Engineer: What surface does this nanobody cover on its target, a bacterial MnmC-like methyltransferase domain-containing protein?

The target sequence is: MKSFKIDQVLTDDGSFTIRHPVYDEEFHSKTGARRETLELYMKASGYSEHLQNCHNPIGILDVGLGLGYNALMTIEFWMQSPGLTDLHMLSLEHTEALVEALTDPETAWKEGWSHEWKLWSQELKKNSASHWSCKLTHPLTGKTLYWSTQVGDARDANFEGCAFDFIWQDAFSSKKNPELWTPEWFSKIARASKPEVSLVTYSVARLVRDNLEAATWKQGRSVLRGLLLLTSRPSSRRPRAGAEAAAAGRAFGRRSSRPAPRGA

The starting nanobody is: EVQVVESGGGLVQPGGSLRLSCAASGFSVPFSKLILGWYRQAPGNQHERVAIINMDGFRWYPDSVKGRFTISRDNAKNTGYLQMNSLKSEDTAVYYCAAGSLSDLGIAYWGQGTQVTVSS

Backbone model:
């Protein structure tokens, strides 16, 4: 089992520098990984309030699992809620080595994590080369987290049966991961989501805003201690013909509610 | 060693009140980080959840007791409470306190139970 470290590989006299995109991207994209910042993200997104008011199973798409901070904070808020509703979280991650590292108790970036985060991250088990999952049961309420991670190209992800309430769009930058910032991508995840879904991202780039608009997302903004978050919801209108044509073959309106809550 | 101990049960007339107490100790986390719950079991029935309180003081009750029962906690005393008002004969059961932390994956620690009997 390989452990992850933050390394810089120096180039000398023309040799190739191998820079692991995850280490570099995760280091930069996780500048707000302080606990206070993650907590404000959960409030500004509307997730914290939703937990207090929902009566139906909660669906979350976690685009770019990375080092796991958003996923684990999501679980923590859900575990702290006294409500009885199940949580279904689908994480997308290109790099299996990151999922392996997340489950490894010796992984360096987990050093400052709570005991709970370490335990929860270690529960993910490999089902196949492309799929990891676990089931966590709340100690008192009996409510259940169903956490799946699909490994590989996010565009190949299977969203059948999904109905997302929140989307954490924190993939690598549009320069390093351009395929996840396109109108086609934003249209695909909108179709897998409830009408009231919120997409939340740290990226406020003009290209990102334009591509969300082209996929019929209605933009909003939240301020998080000097960080501007883009929070967006799909409009009631159908996707534009161009975005729809790129997604031809998908059944529109395919939605399912999750099964009734399990007993304690 | 983890210990969860209930007290305060007894015999009471319909319409009366009781306050149950729950002392929890020996956890690897402070009491303030525990989630507490009250459950009851009448003979021949499964356990019924009657109150949950998280570490932030958010509370949950089923419709059968909402408005009559109140769960609370005093973190300075490492104690949880269940105030039961307007008691009915249907409330007769053994009442259990349960406690767990967020690190306890599907595991709650139960007390021995305290009998509450509502009878004229």

Analyst: It covers two target loops, around Pro82 and Leu140, plus neighbouring strand residues and helices bearing Met79, Gln80 and Trp120. None of these binders has been made or assayed; structures and outcomes alike are predictions. Numbering is sequential along each chain, with no antibody scheme.

Engineer: Binder Gly100, in CDR3, grazes target Leu140. Which way, if any, does p.Gly100Ala move binding?

Analyst: Upward, in the prediction, and the edit is kept. Ala100 rests against target Pro139 and Leu140. The added methyl probably fills a small nonpolar gap, outweighing a lost backbone hydrogen bond between binder Gly106 and target Thr137.

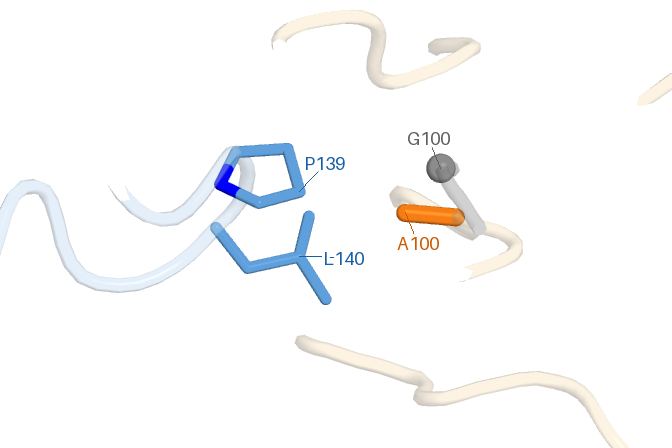
The p.Gly100Ala site, with the old residue gray, the new orange, and target Pro139 and Leu140 blue. Each close-up shows one of several predicted models, with close polar atoms joined by dashes; only those that persist from model to model count as bonds in the text.

Engineer: Binder Asn54, in CDR2, hydrogen-bonds to the backbone of target Gln80. Is p.Asn54Ser better or worse than the best design so far?

Analyst: Neither; predicted binding is about equal, so Asn54 stays. The shorter serine only brushes Gln80, suggesting that this hydrogen bond contributes little.

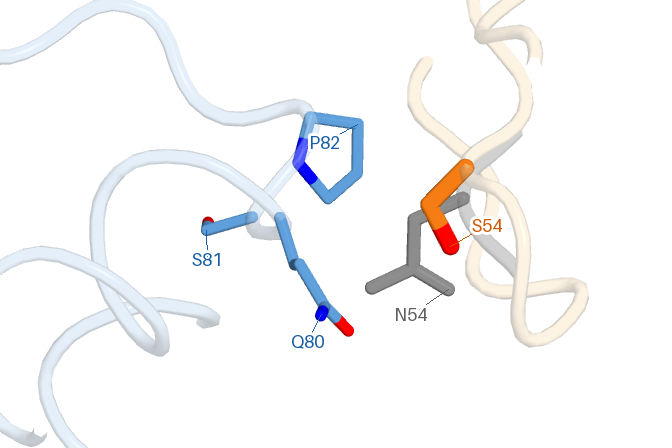
The p.Asn54Ser site with target Gln80, Ser81 and Pro82.

Engineer: In CDR3, Ala100 meets target Pro139 and Leu140, Leu102 meets target Met79 and Trp120, and Gly106 skims target Thr137 and Pro139. Is p.Ala100Trp + p.Leu102Tyr + p.Gly106Met a good or bad idea?

Analyst: Bad; predicted binding drops sharply. No reliable pose emerges. Three larger side chains may overcrowd the loop, but none can be singled out.

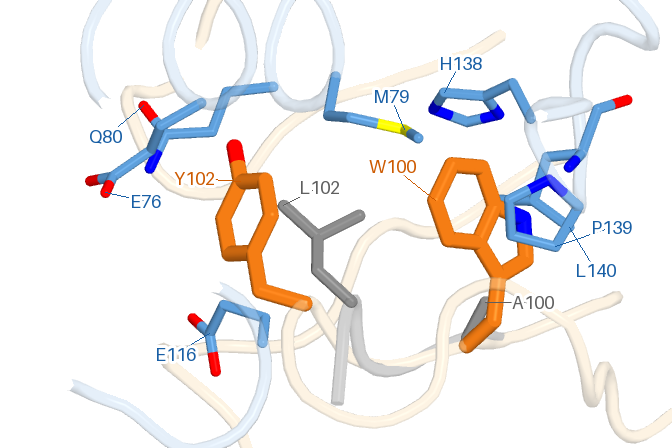
The p.Leu102Tyr and p.Ala100Trp edits overlaid on the earlier pose, near target Met79, Pro139 and Leu140.

Engineer: Where does p.Leu102Arg alone send binding, replacing the leucine against target Met79 and Trp120?

Analyst: Steeply downward, as modelled. The binder has no dependable placement, possibly because burying a charge against those hydrophobic residues is costly.

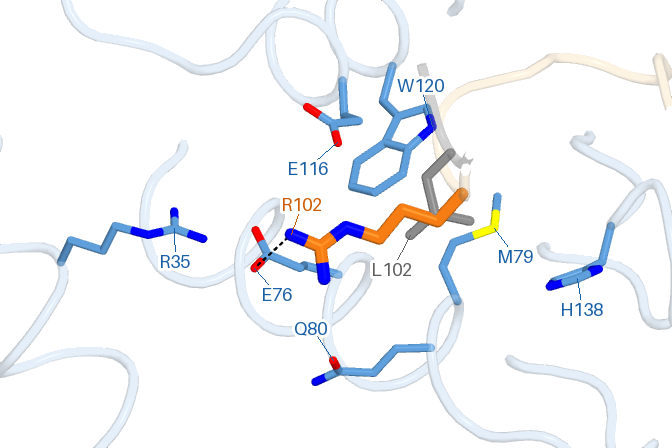
The p.Leu102Arg site with target Met79, Glu116 and Trp120.

Engineer: Binder Ala98, in CDR3, lightly touches target Leu140. Does p.Ala98Val leave binding better or worse?

Analyst: About equal in the prediction, so Ala98 remains. Valine still hardly reaches Leu140, and contacts gained and lost elsewhere may cancel.

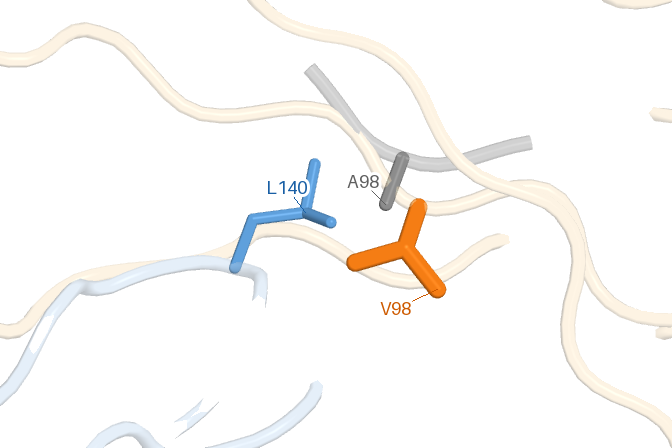
The p.Ala98Val site with target Leu140.

Engineer: Binder Leu36, in CDR1, also grazes target Leu140. Good idea or bad, p.Leu36Arg?

Analyst: Bad; expected affinity falls a long way. Arginine touches Leu140 just as faintly, while binder Ile52 loses its packing against target Pro82. The direct contact doesn't explain the fall; the charge may disturb the nanobody's own packing.

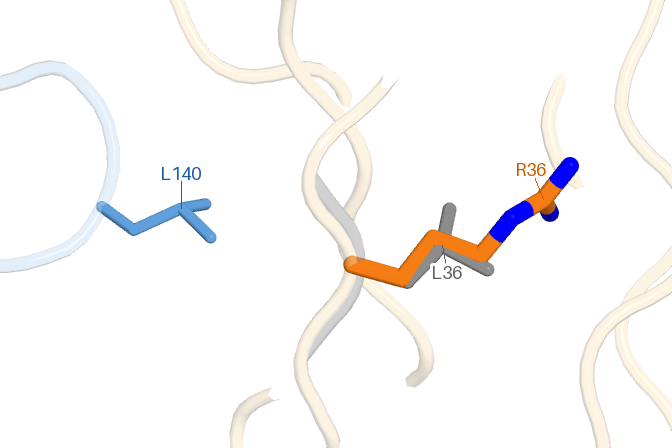
The p.Leu36Arg site with target Leu140, the old binder overlaid on the new pose.

Engineer: Binder Phe58, in CDR2, lies against target Pro82. In what direction does p.Phe58Leu move binding?

Analyst: Strongly upward, by prediction, so it joins Ala100 in the best design so far. Leu58 contacts both Pro82 and Gln52 of the target. A branched hydrophobic side chain may fit here more easily than a flat ring.

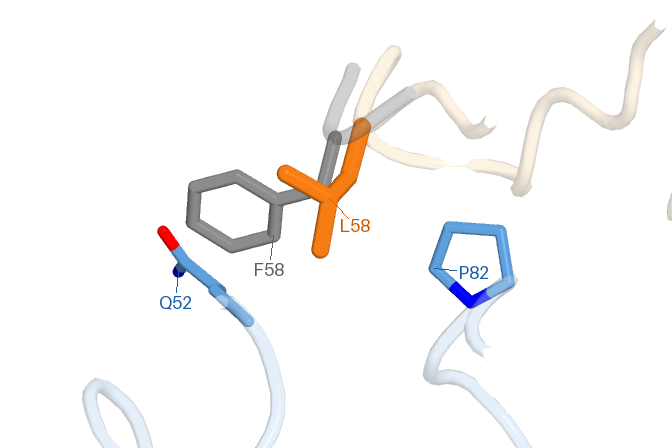
The p.Phe58Leu site with target Gln52 and Pro82.

Engineer: Binder Asn54 and Ser103 hydrogen-bond to target Gln80 and Glu116 respectively, and binder Ala100 meets target Pro139 and Leu140. Better or worse with p.Asn54Gln + p.Ala100Phe + p.Ser103Lys?

Analyst: Much worse, computationally. Without a trustworthy pose, there is no evidence that lysine pairs with Glu116. Phenylalanine may overfill alanine's space, though this step cannot separate the edits.

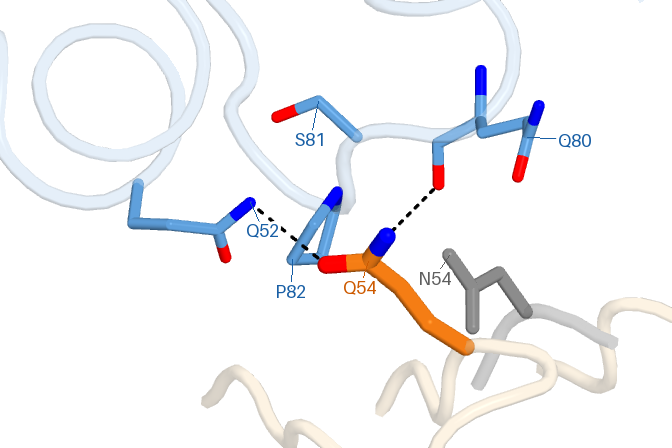
The p.Asn54Gln site with target Gln52, Gln80 and Pro82.

Engineer: Binder Ile35, in CDR1, contacts target Leu140; binder Leu58 rests on target Pro82, which binder Arg59 skims. Is p.Ile35Phe + p.Leu58Ser + p.Arg59Tyr a good or bad idea?

Analyst: Bad; modelled binding is far weaker. Phe35 reaches target Met79, Gln80, His138 and Leu140, but the pose shifts. The ring may displace the binder, or Ser58 may offer Pro82 too little nonpolar surface.

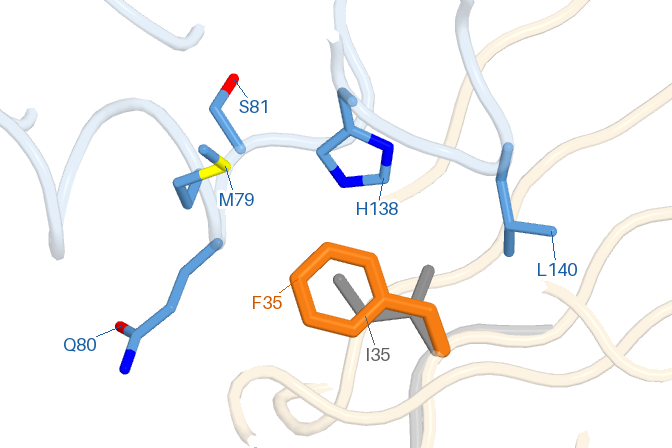
The p.Ile35Phe site with target Met79, Gln80, His138 and Leu140, the old binder overlaid on the new pose.

Engineer: Binder Leu102 now sits against target Met79, Gln80 and Trp120. Which way does p.Leu102Tyr alone take binding?

Analyst: Far downward, in the prediction. Yet tyrosine keeps those partners, adds target Glu116 and His138, and hydrogen-bonds to Met79's backbone. Binder Leu105 loses target Glu123, so perhaps the ring strains CDR3. More contacts need not mean a better fit.

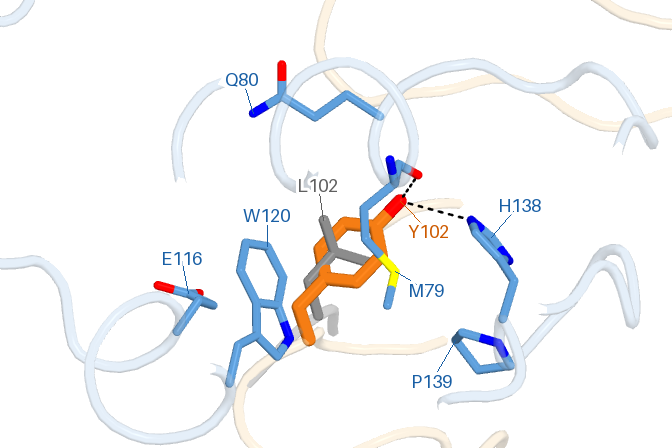
The p.Leu102Tyr site with target Met79, Glu116, Trp120 and His138.

Engineer: In CDR2, Asn54 bonds to target Gln80, Arg59 skims target Pro82, and Trp60 covers target Pro82, Gly83 and Leu84. Does p.Asn54Ala + p.Arg59Met + p.Trp60Phe bind better or worse?

Analyst: Far worse, as computed. The hydrogen bond disappears, and Phe60 misses Gly83. Since serine at binder position 54 loses that bond harmlessly, the smaller ring is a plausible cause, though unproven.

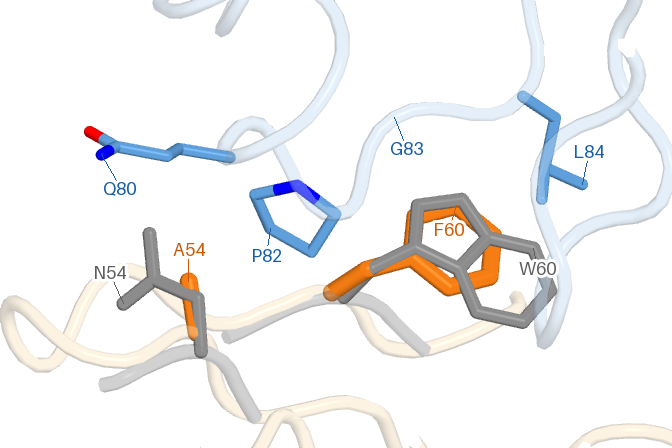
The p.Trp60Phe and p.Asn54Ala sites with target Gln80, Pro82, Gly83 and Leu84.

Engineer: Binder Gly37, in CDR1, just reaches target Leu140. Good or bad for binding, p.Gly37Arg?

Analyst: Bad; predicted affinity plunges. No convincing pose remains, and there is probably no room for a long, charged side chain.

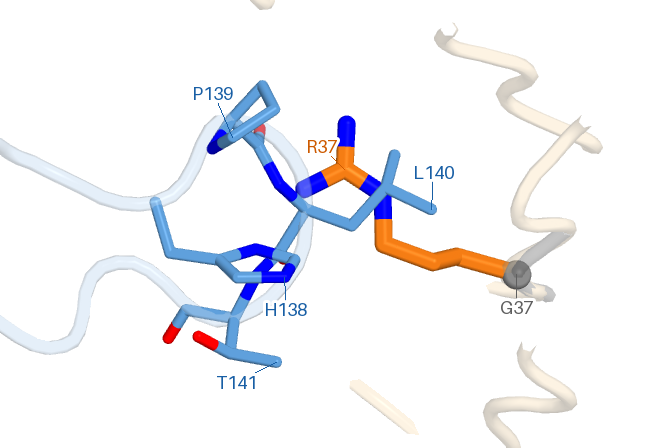
The p.Gly37Arg edit overlaid on the earlier pose, near target Leu140 and Thr141.

Engineer: Binder Ile52 contacts target Pro82, binder Asn54 bonds to target Gln80, and binder Leu102 meets target Met79, Gln80 and Trp120. Where does p.Ile52Trp + p.Asn54Ser + p.Leu102His move binding?

Analyst: Sharply downward, by prediction, with the pose left uncertain. Serine is tolerated alone, so suspicion falls on tryptophan's bulk or the loss of leucine.

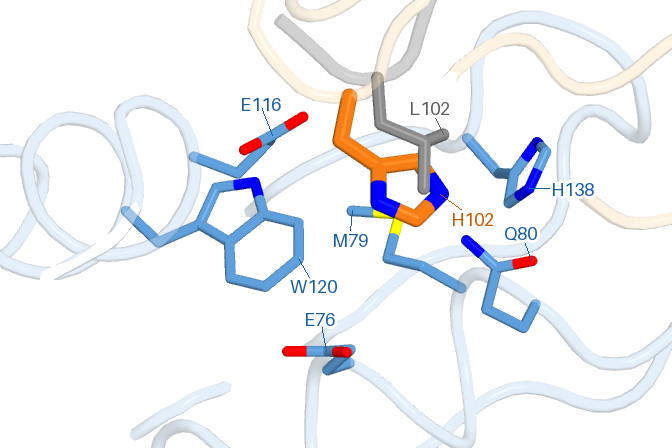
The p.Leu102His site with target Met79, Gln80 and Trp120.

Engineer: Binder Ile35 rests on target Leu140, while binder Arg59 and Ile107 graze target Pro82 and Pro139 respectively. Better or worse with p.Ile35Met + p.Arg59Thr + p.Ile107Lys?

Analyst: Better in predicted binding, and all three edits carry forward. Met35 lies against target Gln80 and His138, while Thr59 and Lys107 stay peripheral. Methionine's flexible reach may be what helps, but its effect isn't isolated.

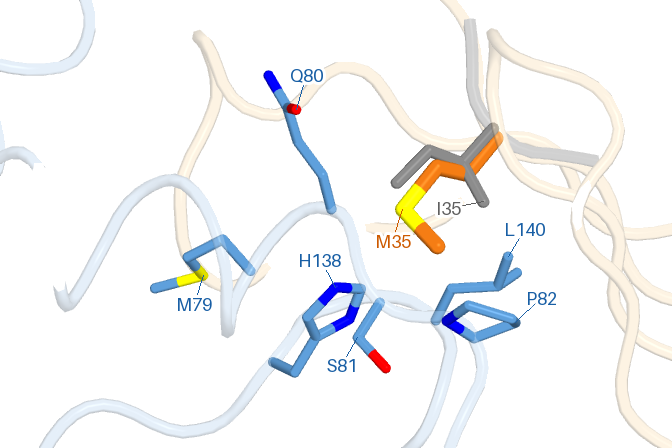
The p.Ile35Met site with target Gln80, His138 and Leu140.

Engineer: Binder Gly106 skims target Thr137 and Pro139. Is p.Gly106Leu a good or bad idea?

Analyst: Neither, really; modelled binding holds steady, and glycine stays. Leucine only brushes those residues and target Leu136, so it probably buries little surface.

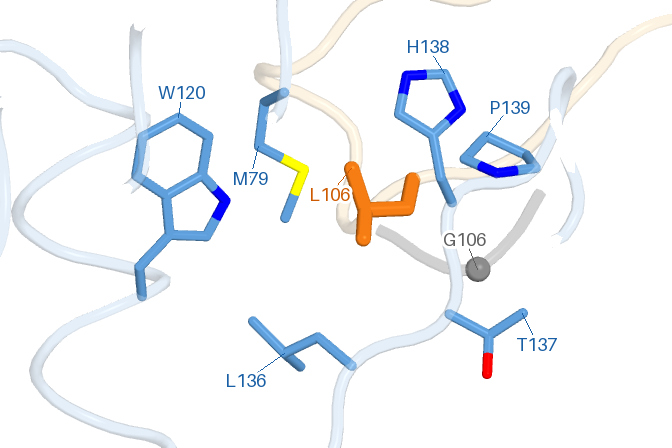
The p.Gly106Leu site with target Leu136, Thr137 and Pro139.

Engineer: Binder Leu58 contacts target Pro82; binder Asp104 grazes target Leu119 and Pro139, and binder Lys107 also grazes Pro139. Which direction for p.Leu58Ser + p.Asp104Ser + p.Lys107Ile?

Analyst: Steeply downward for expected binding. Ser58 still meets Pro82, the other two stay marginal, and binder Met35 loses target Gln80. Both steps containing Ser58 fare badly, hinting that leucine's nonpolar bulk matters, though other edits accompany it each time.

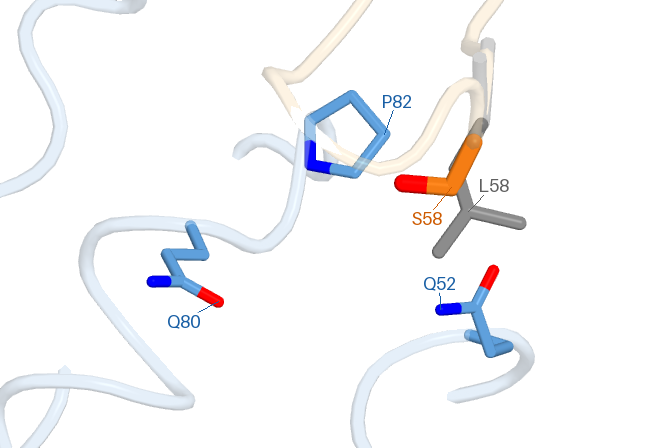
The p.Leu58Ser site with target Gln52, Gln80 and Pro82.

Engineer: With binder Lys107 scarcely touching target Pro139, is p.Lys107Leu better or worse?

Analyst: Neither; computed binding is about equal, so lysine remains. Leucine makes the same faint contact, suggesting that charge matters little here.

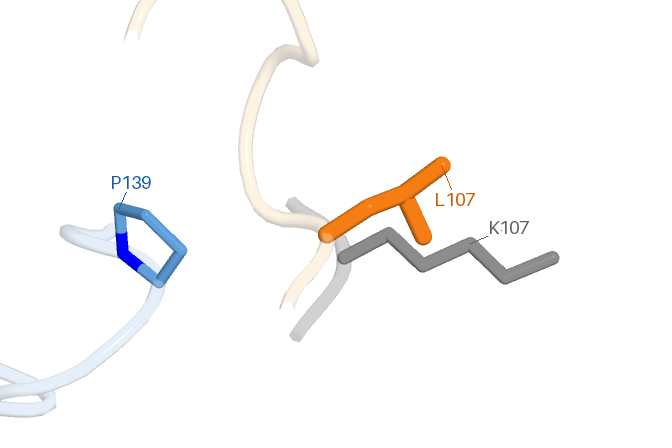
The p.Lys107Leu site with target Pro139.

Engineer: Which design ranks highest overall?

Analyst: The one carrying p.Ile35Met + p.Phe58Leu + p.Arg59Thr + p.Gly100Ala + p.Ile107Lys. It is predicted to bind far better than the start, with a confidently modelled interface.

Its sequence is: EVQVVESGGGLVQPGGSLRLSCAASGFSVPFSKLMLGWYRQAPGNQHERVAIINMDGLTWYPDSVKGRFTISRDNAKNTGYLQMNSLKSEDTAVYYCAAASLSDLGKAYWGQGTQVTVSS

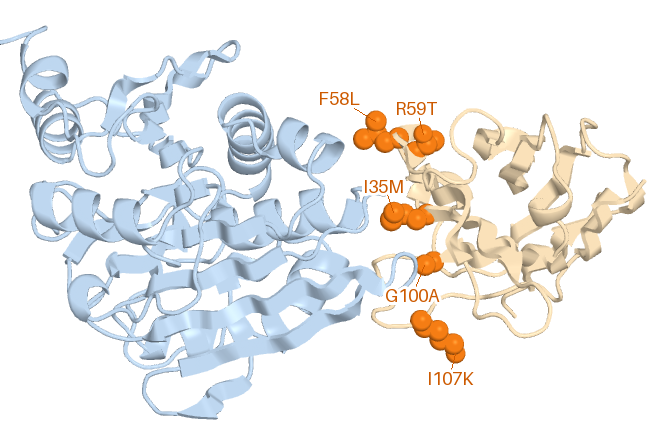
The whole complex, with the target pale blue, the binder pale orange and side chains differing from the start as orange spheres.

Engineer: What does this target want from a binder?

Analyst: The predictions favor nonpolar side chains of well-matched size. On the binder, that means Ile52, Leu58 and Trp60 around target Pro82, a small Ala100 against target Pro139, and Leu102 against target Met79 and Gln80. Binder Met35 appears to suit target Gln80 and His138, and binder Leu105 covers target Leu119, Glu123 and Leu136. Framework Tyr39 and Arg49 hydrogen-bond to the target backbone at Leu140 and Thr141, and binder Ser103 to target Glu116, though these bonds are never examined singly.

The predictions disfavor arginine at binder positions 36, 37 and 102, and tyrosine at 102. Less certainly, since the evidence comes from combined edits, they argue against large rings at 100, serine at 58 and a smaller ring at 60. Binder positions 54, 98, 106 and 107 tolerate some change, with no clear gain in predicted binding.